Biochemist: The target is a tetratricopeptide repeat protein from Zoogloea sp.: LSLSLDNLGQVAWARGALDEAETAYRESLDLRRQLAASGPDLPGAQDDLGYSLILLGLVEALRGELGLLREAETVLGALVRRFPDNPGYRAHWEQSKAALSAANDGPPAAGTSPA

The starting nanobody, numbered sequentially, is: QVQLVESGGGLVQAGGSLRLSCAASGRTFILFAMGWFRQAQGKEREFVATIDLVSGTPYYTNSVKGRFTISRDDATNTVYLQMNSLKPEDTAIYYCAAGHAGRYGGYFRAENYNYWGQGTQVTVSS

Predicted starting complex, target first:
Amino acid sequence: LSLSLDNLGQVAWARGALDEAETAYRESLDLRRQLAASGPDLPGAQDDLGYSLILLGLVEALRGELGLLREAETVLGALVRRFPDNPGYRAHWEQSKAALSAANDGPPAAGTSPA
Amino acid sequence: QVQLVESGGGLVQAGGSLRLSCAASGRTFILFAMGWFRQAQGKEREFVATIDLVSGTPYYTNSVKGRFTISRDDATNTVYLQMNSLKPEDTAIYYCAAGHAGRYGGYFRAENYNYWGQGTQVTVSS
Repeated sequence: LSLSLDNLGQVAWARGALDEAETAYRESLDLRRQLAASGPDLPGAQDDLGYSLILLGLVEALRGELGLLREAETVLGALVRRFPDNPGYRAHWEQSKAALSAANDGPPAAGTSPA
Repeated sequence: QVQLVESGGGLVQAGGSLRLSCAASGRTFILFAMGWFRQAQGKEREFVATIDLVSGTPYYTNSVKGRFTISRDDATNTVYLQMNSLKPEDTAIYYCAAGHAGRYGGYFRAENYNYWGQGTQVTVSS
């Protein structure tokens, strides 16, 4: 279910439907938080959680909110420290760091006027 | 809201070379990969080459290794595909593709790419 929600969110984002993307990504994240809480020692669940945090975090970063991307970096960083030879965990961690760097460079705010 | 603009296609004799370009514009807020797929008439779109925009690592389908080189220019958000030693079987519409985030190991899968160019025709005469 959460993989299908991730795909729906990506399609919605590509069409510019950010509210639809946010809805799908938030539902996916809620499911992955529940799965991670029920199996806290399962590295696959932590990886899935981190990836969901990246997806919704990218939407929220366009609105100036970096909390989810920082959470993703924390979760995936801990996972990489536990499993330093896993290239998938490292790739997702590097995506979270790149997303934070790009957001701190100040991507243009969509459709906003100065207050 | 990423726009991809391809250029560099055309007609070339077998053994010749072409260089394709793909410039990304708009909200280029993190892209995990940019690359190329191709579609010959009557066939499914197939992976050609991609570059991981986080690590800089290139990936190629086997039939183009040693002949094609993918590279990037971060200053202009542009990816290039240098195609050497072209063969008639390389004839296809070449599509630039880019994606926001992706699972590791998914570079060859078209469903991991959110944005697509309109395509540029490459024709290799025998």

All structures and effects here come from computation, not experiment.

The first mutant combines p.Phe29Val and p.Val54Pro. Binder Phe29 rests on target Ala102, Ala103 and Pro107, and Val54 on target Glu94. How does binding compare with the start?

Structural biologist: It is predicted to bind worse, so the start remains our working design. No reliable pose emerges to show which mutation is responsible.

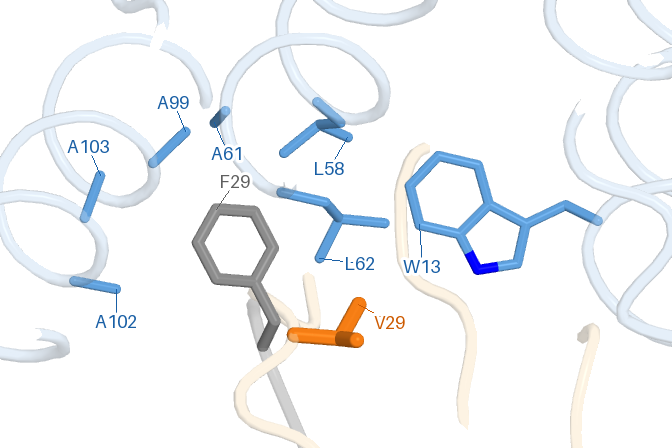
Binder p.Phe29Val, old side chain gray and new orange, with target residues including Leu62, Ala102 and Ala103 in blue. Throughout, dashed lines are the polar contacts of just the one model drawn; the text counts only contacts that most of the models share.

Biochemist: Binder Phe32 lies against target Gln95, and His100 against target Trp13. Would p.Phe32Leu with p.His100Pro mature affinity?

Structural biologist: No, predicted affinity erodes, and the binder's placement becomes uncertain. Losing aromatic packing may hurt, or proline may distort CDR3.

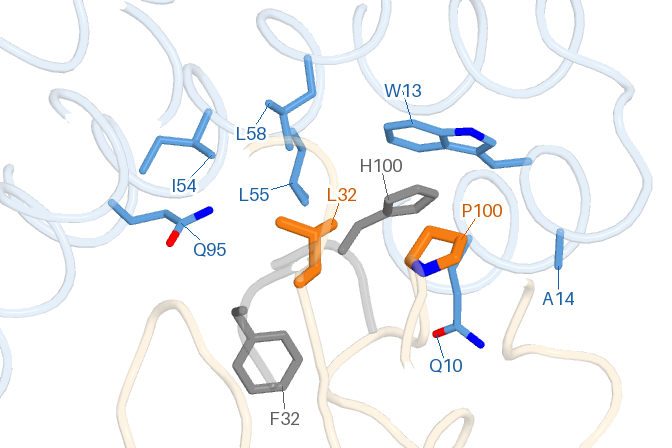
Mutations p.Phe32Leu and p.His100Pro, with target Trp13, Leu58 and Gln95.

Biochemist: Next are p.His100Lys and p.Tyr104Lys. Besides the histidine's contact with target Trp13, the tyrosine covers target Pro87, Gly88 and Ala91 and makes a backbone hydrogen bond to His92. How does this mutant stack up?

Structural biologist: Behind the working design in the prediction, with no dependable pose. Flexible, charged lysines may be poor substitutes for flat rings, though their effects cannot be separated.

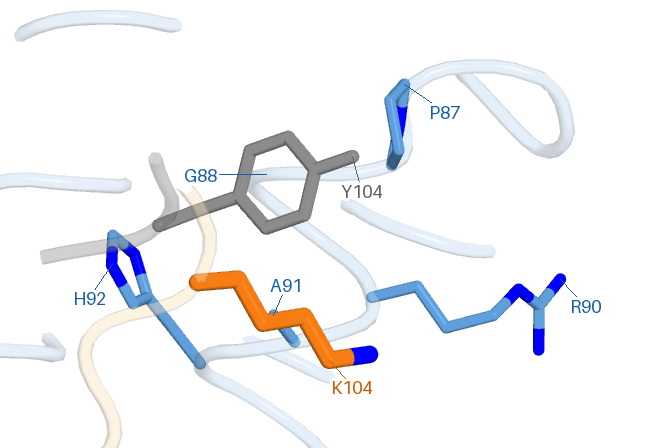
Mutation p.Tyr104Lys overlaid on the earlier pose, with target Pro87, Gly88 and His92.

Biochemist: Do p.Phe29Tyr, at target Ala102, Ala103 and Pro107, and p.Phe32His, at target Gln95, together make a weaker binder?

Structural biologist: Yes, a weaker one is predicted, and its position is unresolved. Both rings become more polar, which may suit this largely hydrophobic region less well.

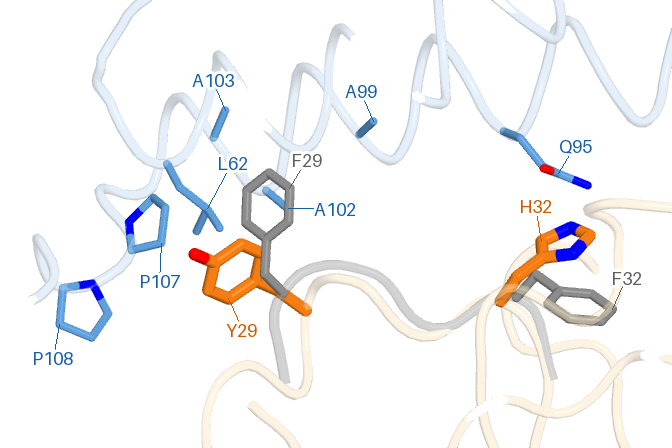
Mutations p.Phe29Tyr and p.Phe32His overlaid on the earlier pose, with target Gln95, Ala102 and Pro107.

Biochemist: Binder Val54 touches target Glu94, while Asn114 hydrogen-bonds to target Gln10. How does binding compare after p.Val54Arg and p.Asn114Ile?

Structural biologist: It is computed to be worse. Arginine could in principle pair with the glutamate, but no trustworthy pose supports that, and isoleucine's side chain cannot hydrogen-bond.

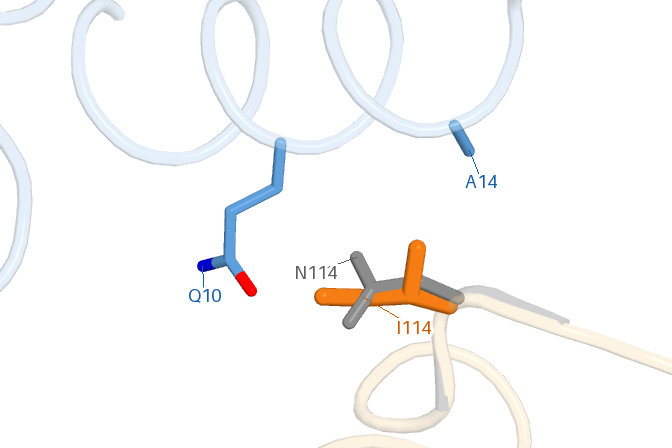
Mutation p.Asn114Ile overlaid on the earlier pose, with target Gln10 and Ala14.

Biochemist: Binder Gly102 makes a backbone hydrogen bond to target Gln95, and Glu111 has no consistent partner. Are p.Gly102Leu and p.Glu111Leu affinity-maturing?

Structural biologist: Yes, predicted affinity improves, and both enter the working design. Leu102 keeps the backbone bond, and Leu111 grazes target Asn7 and Gln10. Binder Phe32 gains packing on target Ala98, and His100 a hydrogen bond to target Trp13. The leucines add little direct contact, so they may help by settling the CDR3 loop.

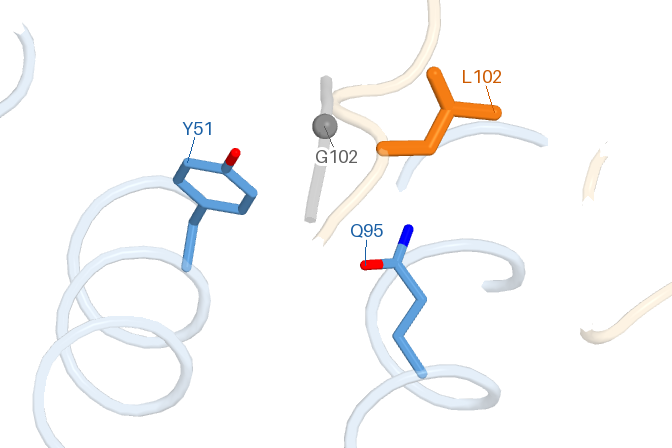
Mutation p.Gly102Leu, with target Tyr51 and Gln95.

Biochemist: Binder Arg103 forms a salt bridge with target Asp48 and leans on Tyr51, but sits near the target's similarly charged Arg32. Where does p.Arg103Gln stand?

Structural biologist: Far behind in predicted binding, with no convincing placement. The salt bridge and packing probably outweigh any repulsion that neutral glutamine would relieve.

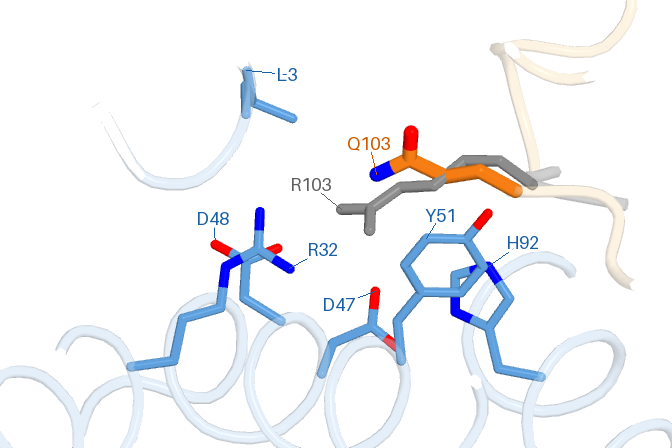
Mutation p.Arg103Gln, with target Arg32, Asp47, Asp48 and Tyr51.

Biochemist: Does p.Tyr104Arg, replacing the ring beside target Pro87, Gly88 and His92, weaken binding?

Structural biologist: Yes, the modelled binder is much weaker and has no settled pose. Like the earlier mutant with lysine here, it suggests this patch prefers an aromatic face to a long cation.

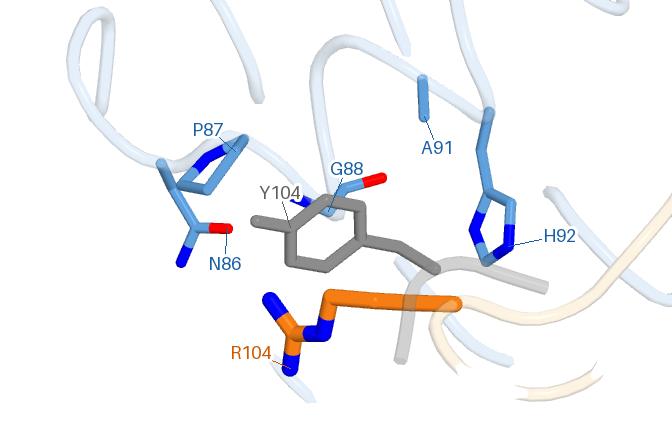
Mutation p.Tyr104Arg, with target Pro87, Gly88, Ala91 and His92.

Biochemist: Binder Leu102 bonds through its backbone to target Gln95, and Asn112 just brushes target Gln10. Following p.Leu102Lys and p.Asn112Glu, how does binding compare?

Structural biologist: It is predicted to be worse. Lys102 keeps the bond, Glu112 skims target Gln10 and Tyr51, and binder Arg103 adds a backbone bond to that tyrosine. However, binder Phe32 and Val54 lose target Leu58 and Ala98, respectively. The new charges may shift the loops at the expense of hydrophobic packing.

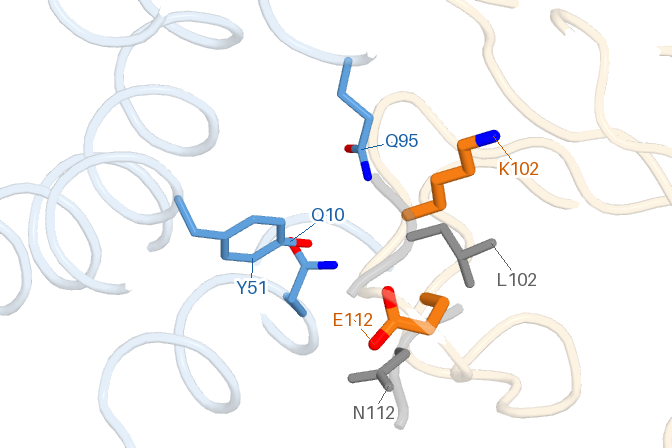
Mutations p.Leu102Lys and p.Asn112Glu, with target Gln10, Tyr51 and Gln95.

Biochemist: Would p.Asn114Leu alone, replacing the amide that hydrogen-bonds to target Gln10, mature affinity?

Structural biologist: No, computed affinity falls. Leucine merely rests against Gln10. Binder Ala101 gains a backbone bond to target Tyr51, but His100 loses its hydrogen bond to target Trp13. A polar partner seems preferable here, consistent with the earlier isoleucine mutant.

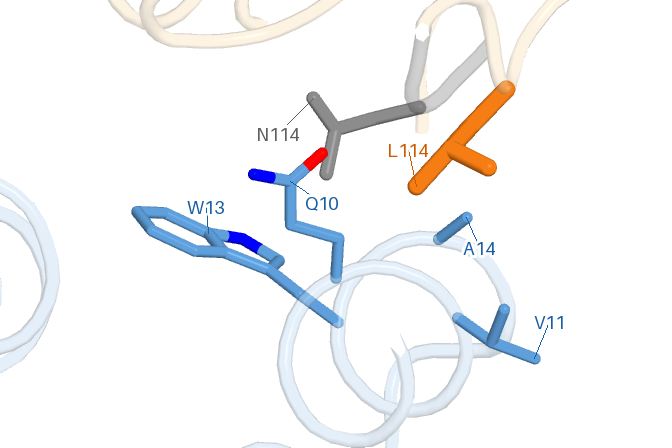
Mutation p.Asn114Leu, with target Gln10, Trp13 and Ala14.

Biochemist: In the working design, Arg27 touches target Leu62, and Phe29 meets target Leu62, Ala102, Pro107 and Pro108. How does p.Arg27Trp with p.Phe29Ile stack up?

Structural biologist: Ahead on predicted binding, so both are kept. Trp27 lies on target Pro107, while Ile29 nestles among target Leu58, Ala61, Leu62, Ala102 and Ala103. Binder Ile30 gains target Ala98 and Ala102, and Arg103 a backbone bond to target Tyr51, although Phe32 loses target Leu58, Ala98 and Ala99. Isoleucine may fit between the helices while tryptophan takes over the proline, but neither can be credited alone.

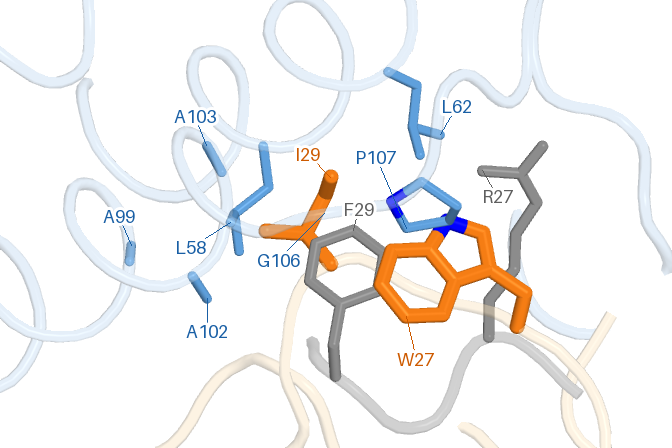
Mutations p.Arg27Trp and p.Phe29Ile, the old binder overlaid on the new pose, with target Leu58, Leu62 and Pro107.

Biochemist: Binder Ala101 scarcely reaches target Gln10, Tyr51 and Leu55. Does p.Ala101Asn make a weaker binder?

Structural biologist: A stronger one, in fact, by prediction, and it becomes the working design. Asn101 hydrogen-bonds to target Tyr51 and packs against Leu55. Binder Phe32 regains target Leu58, Asn114 trades packing for a hydrogen bond with target Gln10, and Tyr115 leaves target Ala14. Asparagine probably fills spare room while offering the target tyrosine a polar partner.

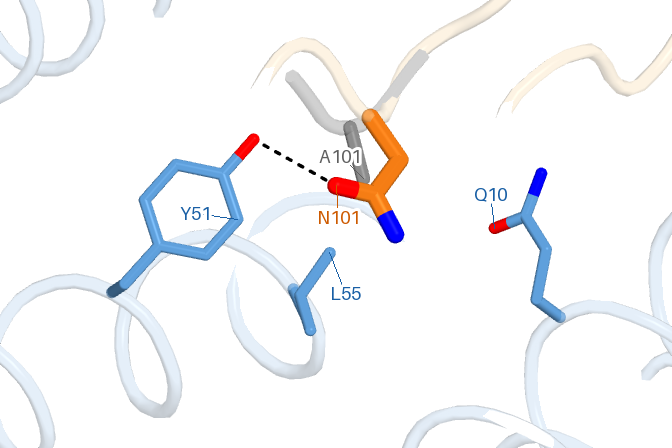
Mutation p.Ala101Asn, with target Gln10, Tyr51 and Leu55.

Biochemist: Binder Ile29 sits among target Leu58, Ala61, Leu62, Ala102 and Ala103. How does binding compare after p.Ile29Trp?

Structural biologist: It is predicted to be far worse. Tryptophan touches target Leu62, Ala102 and Pro107, abandoning the rest. Binder Ile30 also loses target Ala99, and Phe32 loses target Ile54 and Leu58. The ring seems too bulky, prying CDR1 away.

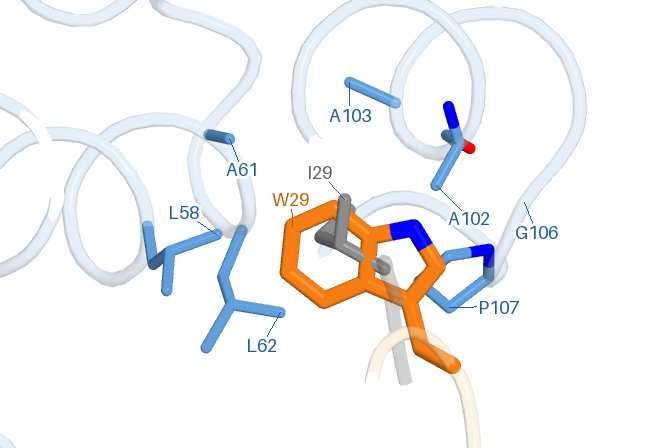
Mutation p.Ile29Trp, with target Leu58, Leu62, Ala102 and Pro107.

Biochemist: The working design's Phe32 contacts target Ile54, Leu58 and Gln95. Would p.Phe32Pro count as affinity-maturing?

Structural biologist: No, expected affinity drops sharply, leaving no reliable pose. Proline removes the ring and constrains the backbone, and either could matter.

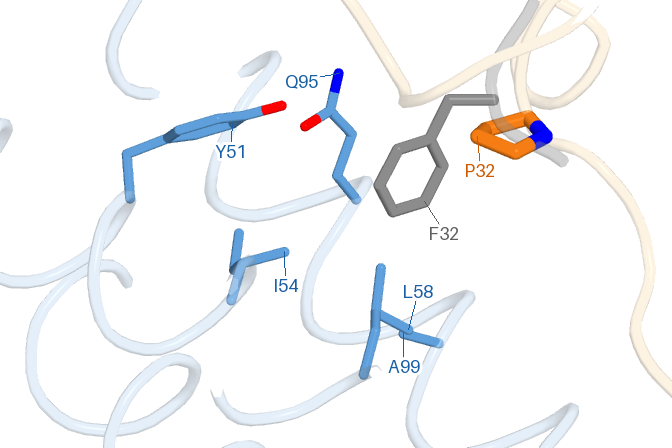
Mutation p.Phe32Pro overlaid on the earlier pose, with target Ile54, Leu58 and Gln95.

Biochemist: And p.Phe32Leu at that same site, with p.Leu111Ile where the binder rests on target Asn7? How does that pair fare?

Structural biologist: Far behind the working design in the prediction. Ile111 still meets target Asn7, but Leu32 retains only target Gln95. Although binder Asn101 gains packing on target Tyr51, Trp27 loses target Pro107, and Ile29 loses target Ala61 and Ala102. Leucine may be too short to replace the ring, though this pair does not isolate it.

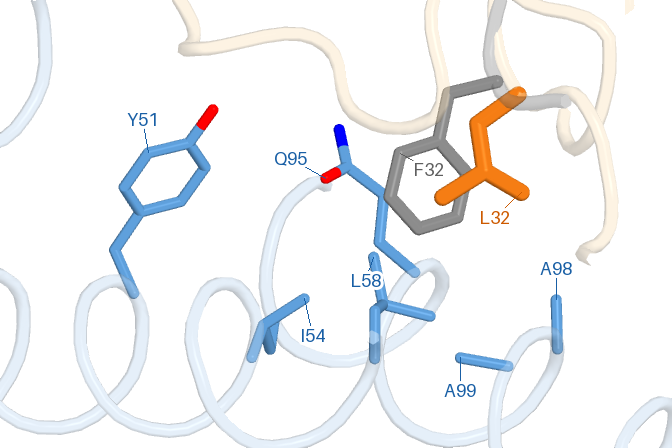
Mutation p.Phe32Leu, with target Ile54, Leu58 and Gln95.

Biochemist: Which design is best overall?

Structural biologist: The one carrying p.Arg27Trp, p.Phe29Ile, p.Ala101Asn, p.Gly102Leu and p.Glu111Leu. It is predicted to bind far better than the start, with moderate confidence in the modelled interface.

Its sequence is: QVQLVESGGGLVQAGGSLRLSCAASGWTIILFAMGWFRQAQGKEREFVATIDLVSGTPYYTNSVKGRFTISRDDATNTVYLQMNSLKPEDTAIYYCAAGHNLRYGGYFRALNYNYWGQGTQVTVSS

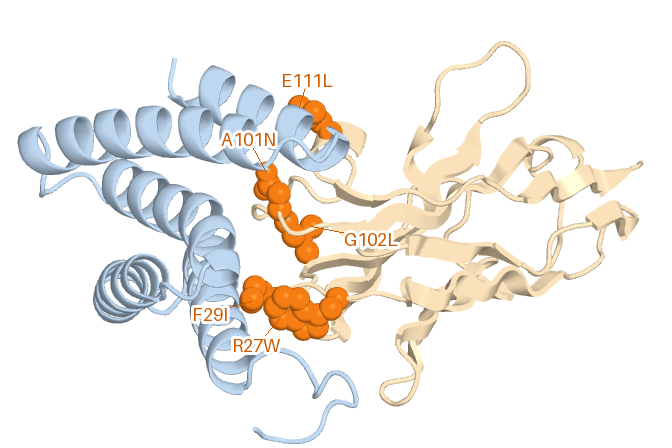
The final complex, target pale blue and binder pale orange, with side chains that differ from the start as orange spheres.

Biochemist: What does this target want from a binder?

Structural biologist: In CDR1, the predictions favor well-sized hydrophobic side chains: Ile29 among the target's helical leucines and alanines, paired with Trp27 over target Pro107, plus Ile30 beside target Ala98 and Ala102, and Phe32 spanning target Ile54, Leu58 and Gln95.

In CDR3, they favor cationic Arg103 against target Asp47 and Asp48, aromatic Tyr104 over target Pro87, Gly88 and His92, and the amides of Asn101 and Asn114 bonding to target Tyr51 and Gln10, respectively. Binder His100 packs against target Trp13, and the leucines at binder positions 102 and 111 are supported as a pair.

They argue against oversizing binder position 29, giving up the phenyl ring at 32, neutralizing 103, putting a cation at 104, or making 114 hydrophobic.